User: How can a small helical protein grip a patch of loops that mixes greasy side chains, charges and exposed backbone? The target is a pentapeptide repeat-containing protein from Spirosoma.

Target sequence: MHTFYLQTCDGDLIAEVSIAENSLTMAVQQAIDNNIDLSDADFQGKNLDSLLAAGAQLNRANFSQSSLVGADFSGAQLKDTSFAYADLTGAIFSNSSLNLLTDFTGSIMMNTIYETG

Starting minibinder: MSVFSDFVEVKGKEPKIKKKLRKYSPNALRFILPQVENVLQELRSFPEQTEEIKEDIEFLEDIKDEIERLLQ

Predicted structure:
């Protein structure tokens, strides 16, 4: 078993996730599947390619400088979330809840999808 | 209101918003512009145009104008 400590950028513990795989992406997916509130989570500089974060609670989370190629944020809560300098190639944001402070500074947004409805 | 009302809740933070927008790539600007336009369309469709709705429209029109200027 591999244990992942999901934390805020101040180091406060959000969740402890133990899974068979040595994969941060799988640990985060399990937290999301268990409806754990990941608001304020620090994922700066992480490789989270193909993350399945549909419906996830990620307000104010920090994905700056992360790799999120092909990640699915459909229906996610993304208010004030930072994607600054992240690779969002092929990421999906359909029906996500974002605002004008959700930060895409310097992000790579090739083939990034947003649809409502 | 879901995604669209979240856009108007940051009314009053225009300098911070515009500072970020000036650092967006053209693809990021093209990603956000339709979302601003969708919220404007929804606000304009309300049968009763209250002062609050008019202020929200003015706010988003200012943001839209900045985005369009940056894409020129």
């Amino acid at each position: 078993m591999h244990t992942f400590y999901l934390q805020t950028c101040d180091g406060d513990l959000i969740a402890e996730v133990s899974i068979a795989e040595n994969s941060l992406t799988m640990a985060v997916q399990q937290a999301i599947d268990n409806n754990i509130d990941l608001s304020d989570a620090d994922f700066q500089g992480k490789n989270l390619d193909s993350l399945l974060a549909a419906g996830a609670q990620l307000n104010r989370a920090n994905f700056s400088q992360s790799s999120l190629v092909g990640a699915d944020f459909s229906g996610a809560q993304l208010k004030d979330t930072s994607f600054a300098y992240a690779d969002l190639t092929g990421a999906i944001f359909s029906n996500s809840s974002l605002n004008l402070l959700t930060d895409f500074t310097g992000s790579i947004m090739m083939n990034t999808i947003y649809e409502t409805g | 209101m879901s995604v669209f009302s979240d856009f108007v809740e940051v009314k009053g933070k225009e300098p911070k918003i515009k500072k970020k927008l000036r650092k967006y790539s053209p693809n990021a600007l093209r990603f956000i512009l339709p979302q601003v336009e969708n919220v404007l369309q929804e606000l304009r469709s309300f049968p009763e145009q209250t002062e609050e709705i008019k202020e929200d429209i003015e706010f988003l029109e200012d943001i839209k104008d900045e985005i369009e200027r940056l894409l020129q």

Reply: It must cover the greasy groups while giving buried polar atoms hydrogen-bond partners. All structures and outcomes here are computed, with no affinity measured. Every swap is in the binder, and residues numbered above 72 are the target's. Each trial is compared with the reference, the best design so far.

User: Is the F7M, K23L variant predicted to bind better, worse or the same?

Reply: Worse. In the binder's first helix, F7 lies against target L98, N99 and L100, while methionine reaches only L100. L23 still meets T105 but loses the backbone hydrogen bond to G106. Either loss could matter.

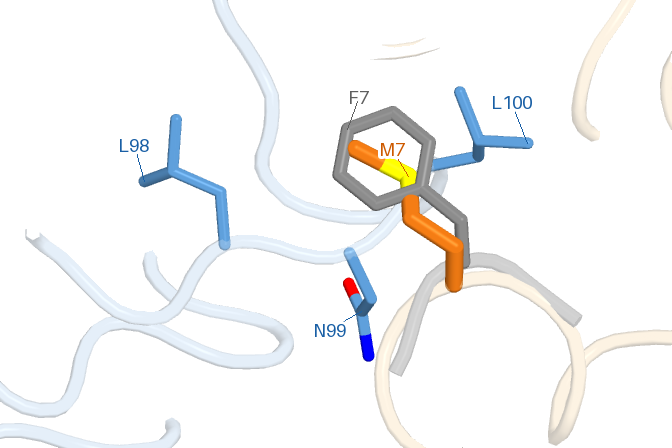
F7M beside target L98, N99 and L100, with the old side chain gray, the new one orange and the target's residues blue. Each close-up shows one of several predicted models, with close polar atoms joined by dashes; the text goes by what most predictions agree on, which may be fewer bonds.

User: Report the expected outcome of D6Y with Q35Y.

Reply: Likely much impaired. Tyrosine at 6 gives up a salt bridge to target K79 and a hydrogen bond to S97. Y35, in the third helix, trades contact with Y114 for new ones, including hydrogen bonds to F93 and S96. Binder K20 also loses its salt bridge to D103, so the bulky rings may shift the fit.

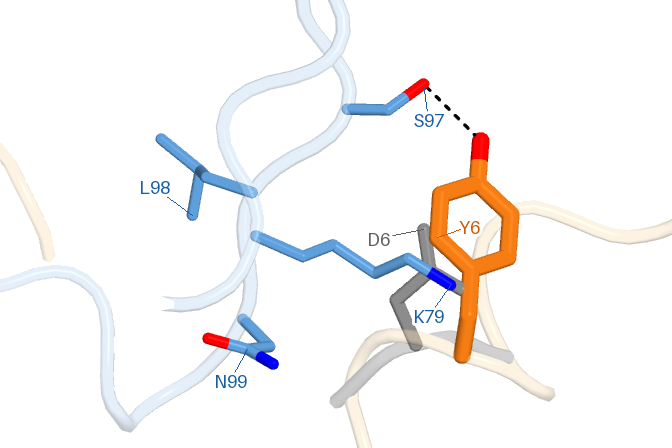
D6Y with target K79, S97, L98 and N99.

User: If the reference acquires F7T and S25Q, which way would binding move?

Reply: Sharply downward, most likely. Small, polar threonine keeps none of F7's contacts, and Q25, in a binder loop, only grazes target G106 through I108. Uncovering the greasy L98 and L100 is a plausible cost.

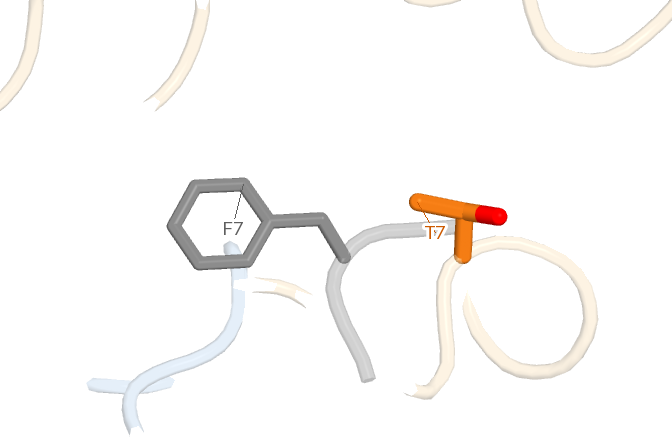
F7T, with the old binder laid onto the new pose and no target residue close enough to draw.

User: Is V3T with Q35V better, worse or the same?

Reply: Far worse, by prediction. Neither residue at 3 holds a lasting contact, and V35 meets target Y114 as glutamine does. Binder K23 loses its backbone bond to G106, but the contacts hardly explain so large a drop.

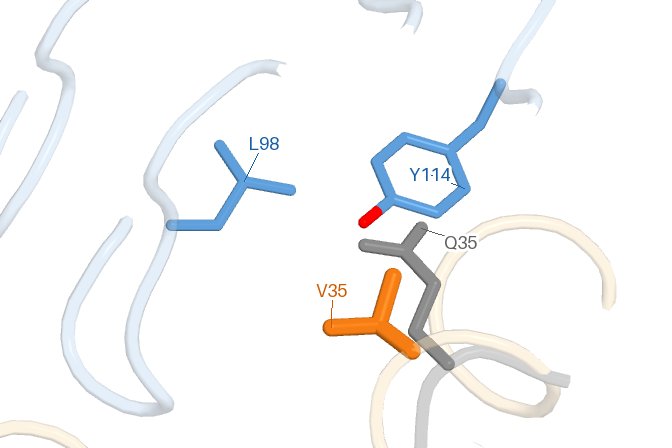
Q35V with target L98 and Y114.

User: What is expected of V3M, N27D and Q35L?

Reply: Likely improved, and this becomes the reference. The longer M3 reaches target Y114, and L35 touches both Y114 and L98. D27 keeps asparagine's contact with M109, which binder A28 now joins. Extra nonpolar cover around Y114 may help, though no swap is isolated.

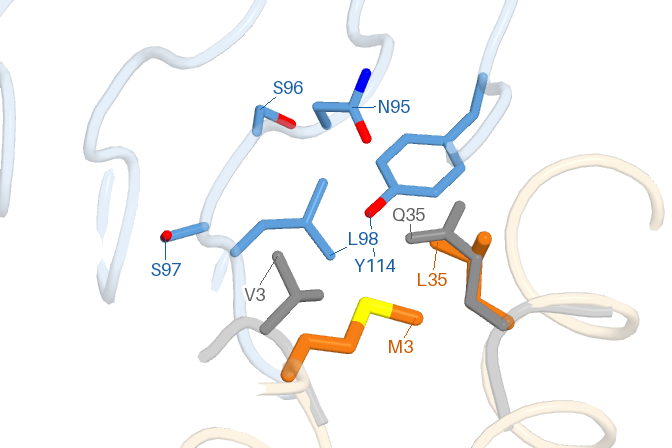
Q35L and V3M with target N95, S96, S97, L98 and Y114.

User: Suppose it acquires V10W, A28L and V36A. Where does binding go?

Reply: Steeply downward, most likely. In the reference, V10 touches target L101, A28 touches M109 and V36 brushes L100. The variant cannot be placed reliably, so crowding by tryptophan or leucine is only a guess.

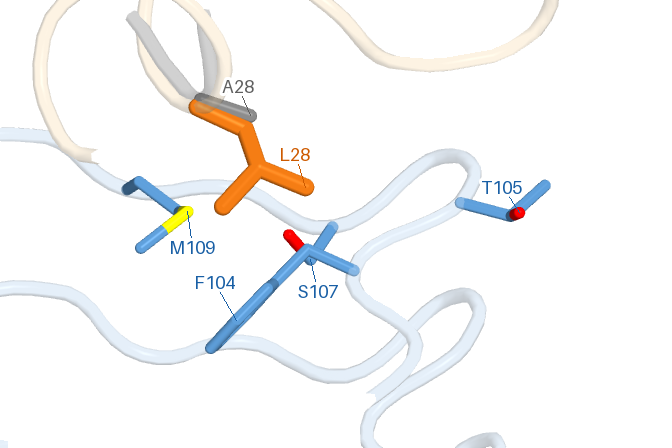
A28L with target F104, T105, S107 and M109, the variant laid onto the earlier design's pose.

User: How does the D6T, F7Y, K20T variant compare?

Reply: Far worse in the prediction. T6 touches target K79, L98 and N99 but cannot form a salt bridge, and T20, in the second helix, forfeits the one to D103. Y7 retains only L100, suggesting that even an added hydroxyl may disturb the ring's fit.

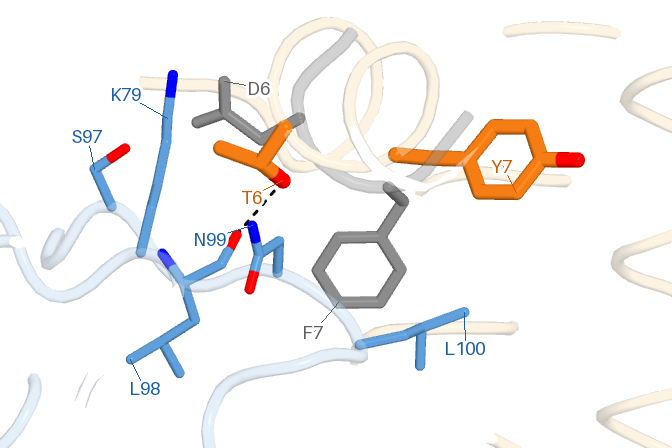
D6T and F7Y with target K79, S97, L98, N99 and L100.

User: Give the expected outcome of D6N with K23E.

Reply: Likely comparable, so the reference stays. N6 replaces the salt bridge to target K79 with a hydrogen bond to the L98 backbone. E23 keeps both the T105 contact and the backbone bond to G106 despite its reversed charge. Neither original charge appears essential.

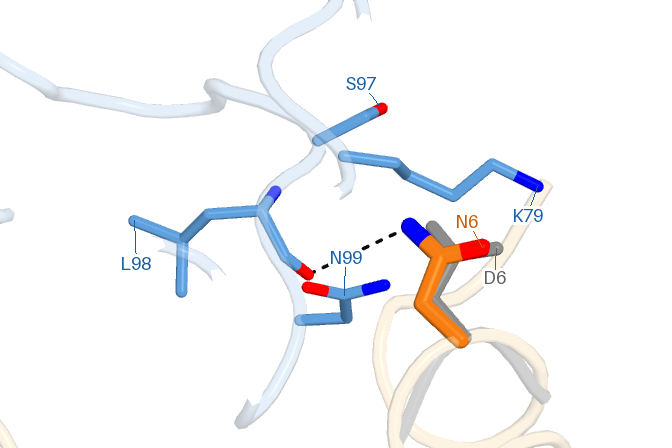
D6N with target K79, S97, L98 and N99.

User: Which direction would V10T and S25R take binding?

Reply: Upward, most likely, and both carry into a new reference. T10 adds target N99 to valine's L101 contact. Where serine only skims S107, arginine lies along G106 and I108 and hydrogen-bonds to the S107 backbone. Binder D27 now bonds to the backbone of M109 and M110 too. The pair seems to satisfy more of the exposed main chain.

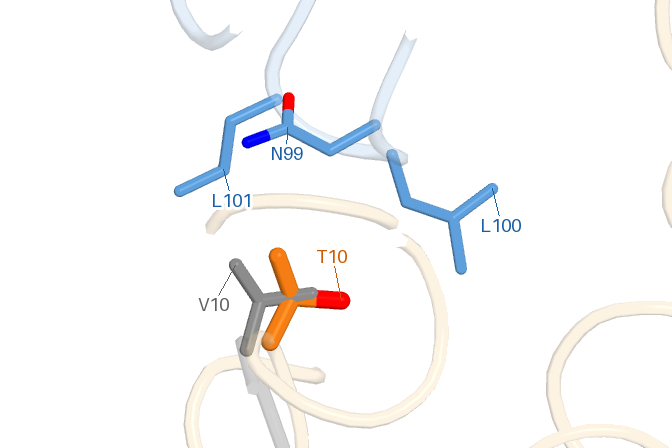
V10T with target N99, L100 and L101.

User: Is T10I, D27S, I63W better, worse or the same?

Reply: Predicted to be far worse. I10 lets go of target N99 and L101. The shorter S27 keeps its bond to M109 but loses M110. In the fourth helix, W63 meets L100 just as isoleucine does, so its bulk brings no new partner to offset those losses.

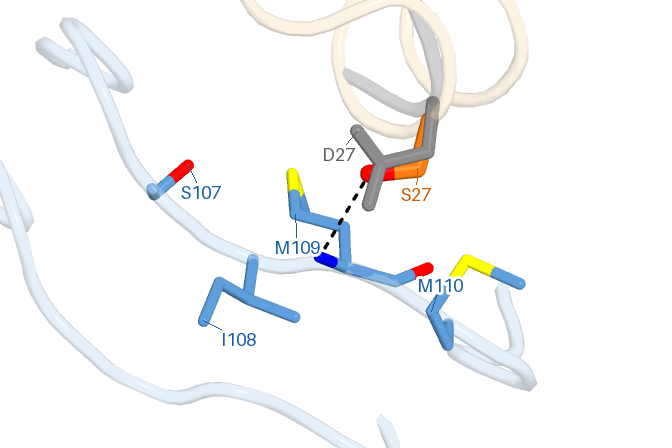
D27S with target S107, I108, M109 and M110.

User: Report the expectation for M3Q, S5E and D6N.

Reply: Likely comparable, and not carried forward. Q3 keeps methionine's contact with target Y114, adding hydrogen bonds to it and to the S96 and L98 backbone. Position 5 stays out of contact. N6 bonds to S97 and L98, while binder E9 takes over the K79 salt bridge. More hydrogen bonds need not help, perhaps because they replace bonds to water.

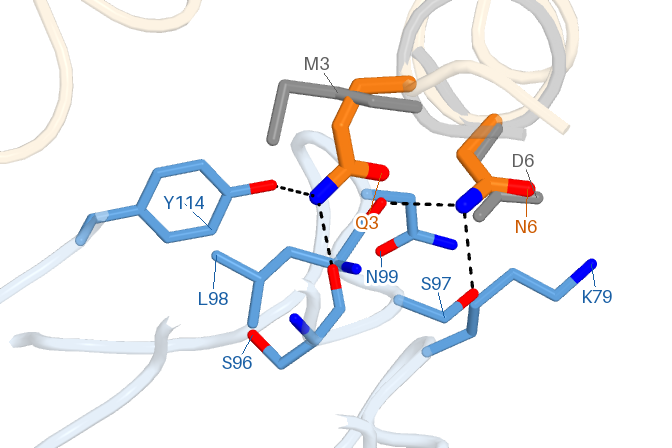
D6N and M3Q with target K79, S96, S97, L98, N99 and Y114.

User: And if the reference takes on M3Q with K13H?

Reply: Predicted binding stays flat, and the reference stands. Q3 exchanges a nonpolar contact with target Y114 for a hydrogen bond, and H13, in a loop, touches L101 as lysine does. Both look like even trades.

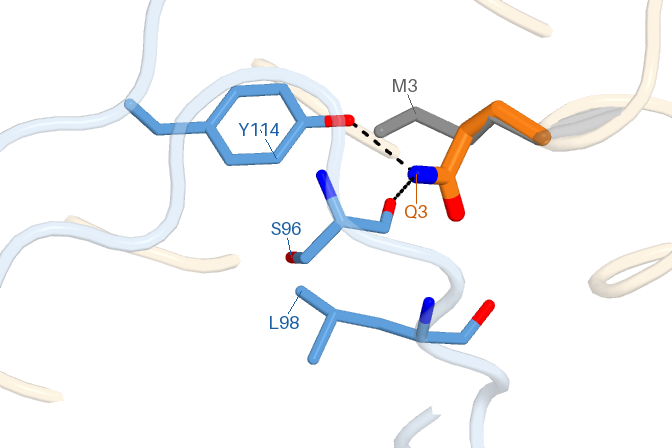
M3Q with target S96, L98 and Y114.

User: Does I17T, R25Y, I32T come out better, worse or the same?

Reply: Far worse, as modelled. T17 loses isoleucine's hold on target L100, and T32 loses a faint touch there. Y25 rests against G106 and S107 but lacks arginine's backbone bond and I108 contact. Both the greasy cover and the polar pairing seem to suffer.

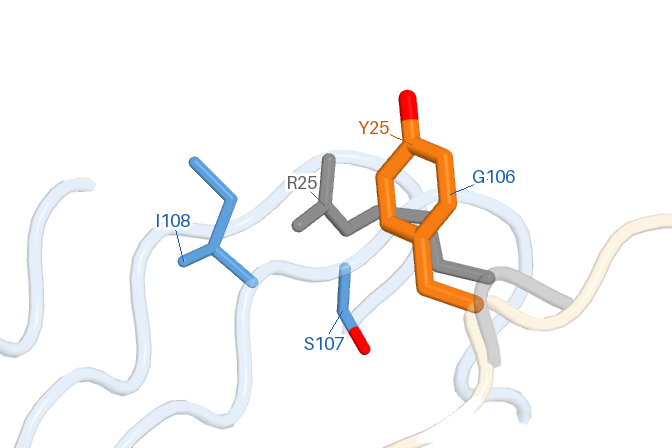
R25Y with target G106, S107 and I108.

User: What outcome is expected for F7A, D27A and F31M?

Reply: Likely severely impaired. A7 loses target L98 through L100, and A27 has no side-chain group to bond with the M109 and M110 backbone. F31, in the third helix, nestles among F93, L98, F104, M109, T112 and Y114, whereas methionine misses L98 and T112. The blame cannot be divided.

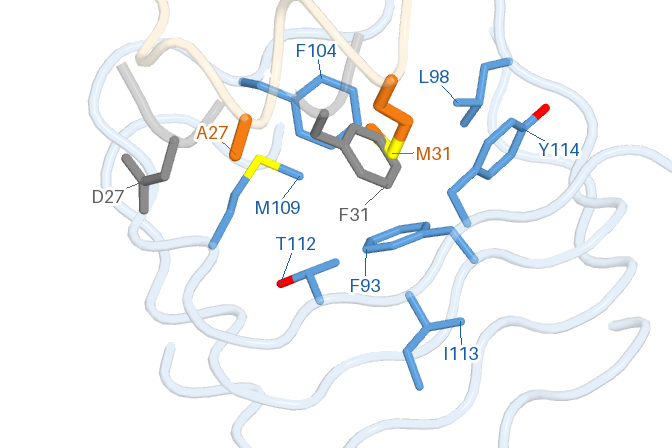
F31M and D27A with target F93, L98, F104, M109, T112, I113 and Y114.

User: With D6F, A28F and F31Y, which way would binding move?

Reply: Far downward, most likely. No trustworthy arrangement emerges to show what becomes of the old contacts with target K79, M109 and the cluster around F104. Enlarging A28 again coincides with this result, hinting at limited room, but the other swaps could be responsible.

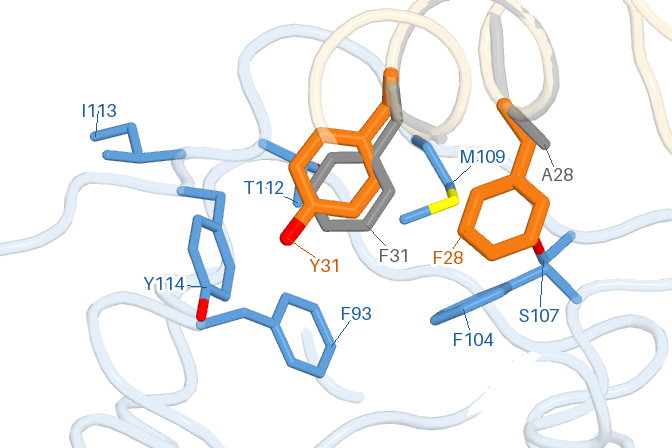
F31Y and A28F with target F93, F104, S107, M109, T112, I113 and Y114, the variant laid onto the earlier design's pose.

User: Is F7V with R25Q better, worse or the same?

Reply: Worse, the prediction says. Valine is greasy but short, and keeps only target L100. Q25 keeps only G106, and binder D27 loses its backbone bonds as well. Arginine may help hold that neighbor in place.

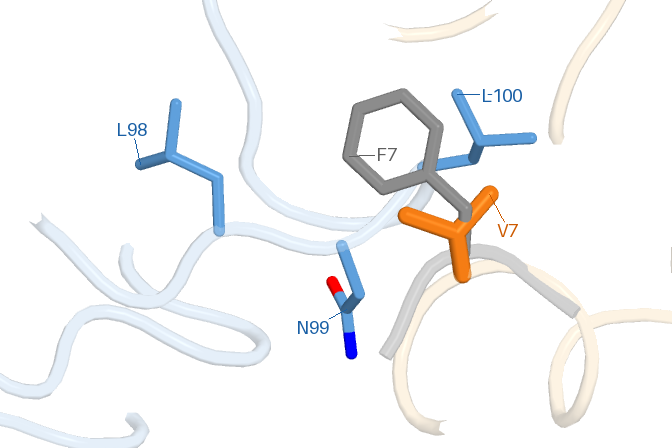
F7V with target L98, N99 and L100.

User: Report the expected effect of K20R with Y24M.

Reply: Likely comparable, leaving the reference unchanged. R20 preserves the salt bridge to target D103 and adds a bond to the L101 backbone. M24, in the loop, still touches F104 but loses T105 and tyrosine's bonds to the T102 and F104 backbone. Either those are dispensable or arginine compensates.

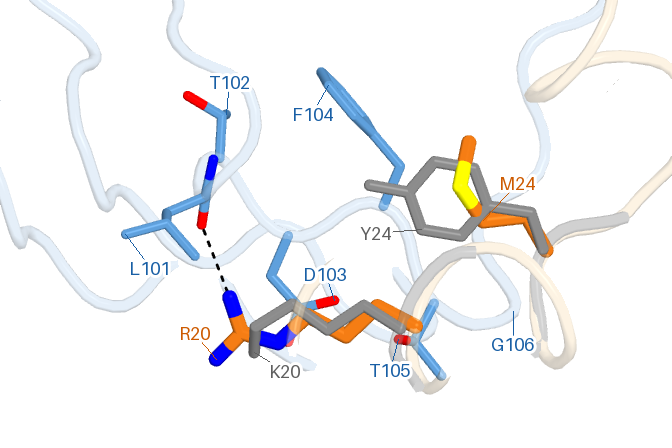
Y24M and K20R with target L101, T102, D103, F104, T105 and G106.

User: Where would E9Y and F31M send binding?

Reply: Well downward, most likely. Position 9 has no stable contact before or after. M31 loses target F93, L98 and T112, and binder R25 and D27 lose part of their grip. That points toward the missing ring, though an indirect effect of Y9 remains possible.

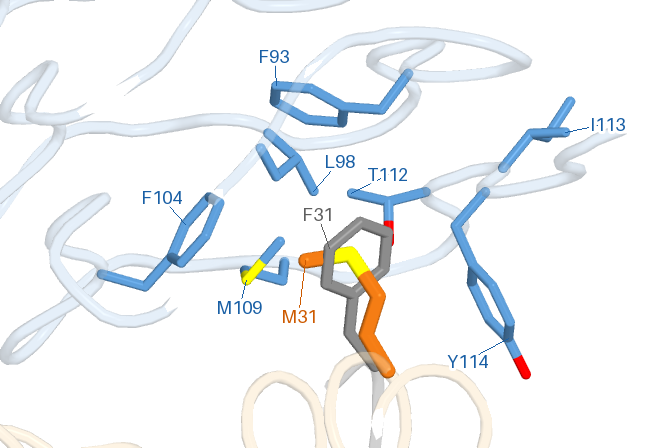
F31M with target F93, L98, F104, M109, T112, I113 and Y114.

User: Is the R25K, F31N variant better, worse or the same?

Reply: Predicted to be worse. K25 keeps the charge but touches only target G106, N31 reaches only Y114, and binder D27 loses its backbone bonds. Small, polar asparagine seems a poor match for this greasy cluster, yet the contacts do not explain why the drop is milder than in the F31M trials.

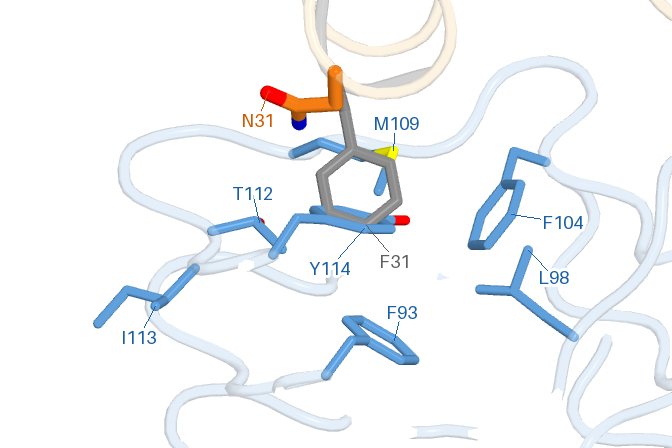
F31N with target F93, L98, F104, M109, T112, I113 and Y114.

User: Which design is best overall?

Reply: The one carrying V3M, V10T, S25R, N27D and Q35L. It has a confidently modelled interface and is predicted to bind far better than the start.

Its sequence: MSMFSDFVETKGKEPKIKKKLRKYRPDALRFILPLVENVLQELRSFPEQTEEIKEDIEFLEDIKDEIERLLQ

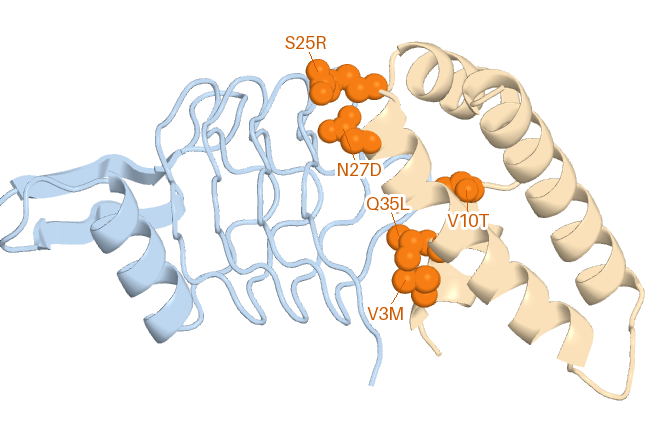
The whole final complex, with the target pale blue, the binder pale orange and side chains that differ from the start as orange spheres.

User: What does this target want from a binder?

Reply: The predictions favor phenylalanine at binder positions 7 and 31, one covering target L98 through L100 and the other sitting among F93, F104, M109 and Y114. Every variant replacing either fares worse, though always alongside other swaps. Nonpolar I17, F59 and I63 surround target L100, while L35 and a long side chain at 3, methionine or glutamine, meet Y114.

Around that core, they favor arginine at 25 and aspartate at 27 for the target's S107 to M110 backbone, threonine at 10 beside N99 and L101, and a positive charge at 20 facing D103. Position 6 accepts aspartate or asparagine, and 23 accepts lysine or glutamate with its backbone bond to G106 intact. They suggest avoiding bulk at 28, aromatic rings at 6, and shorter side chains at 25 or 27.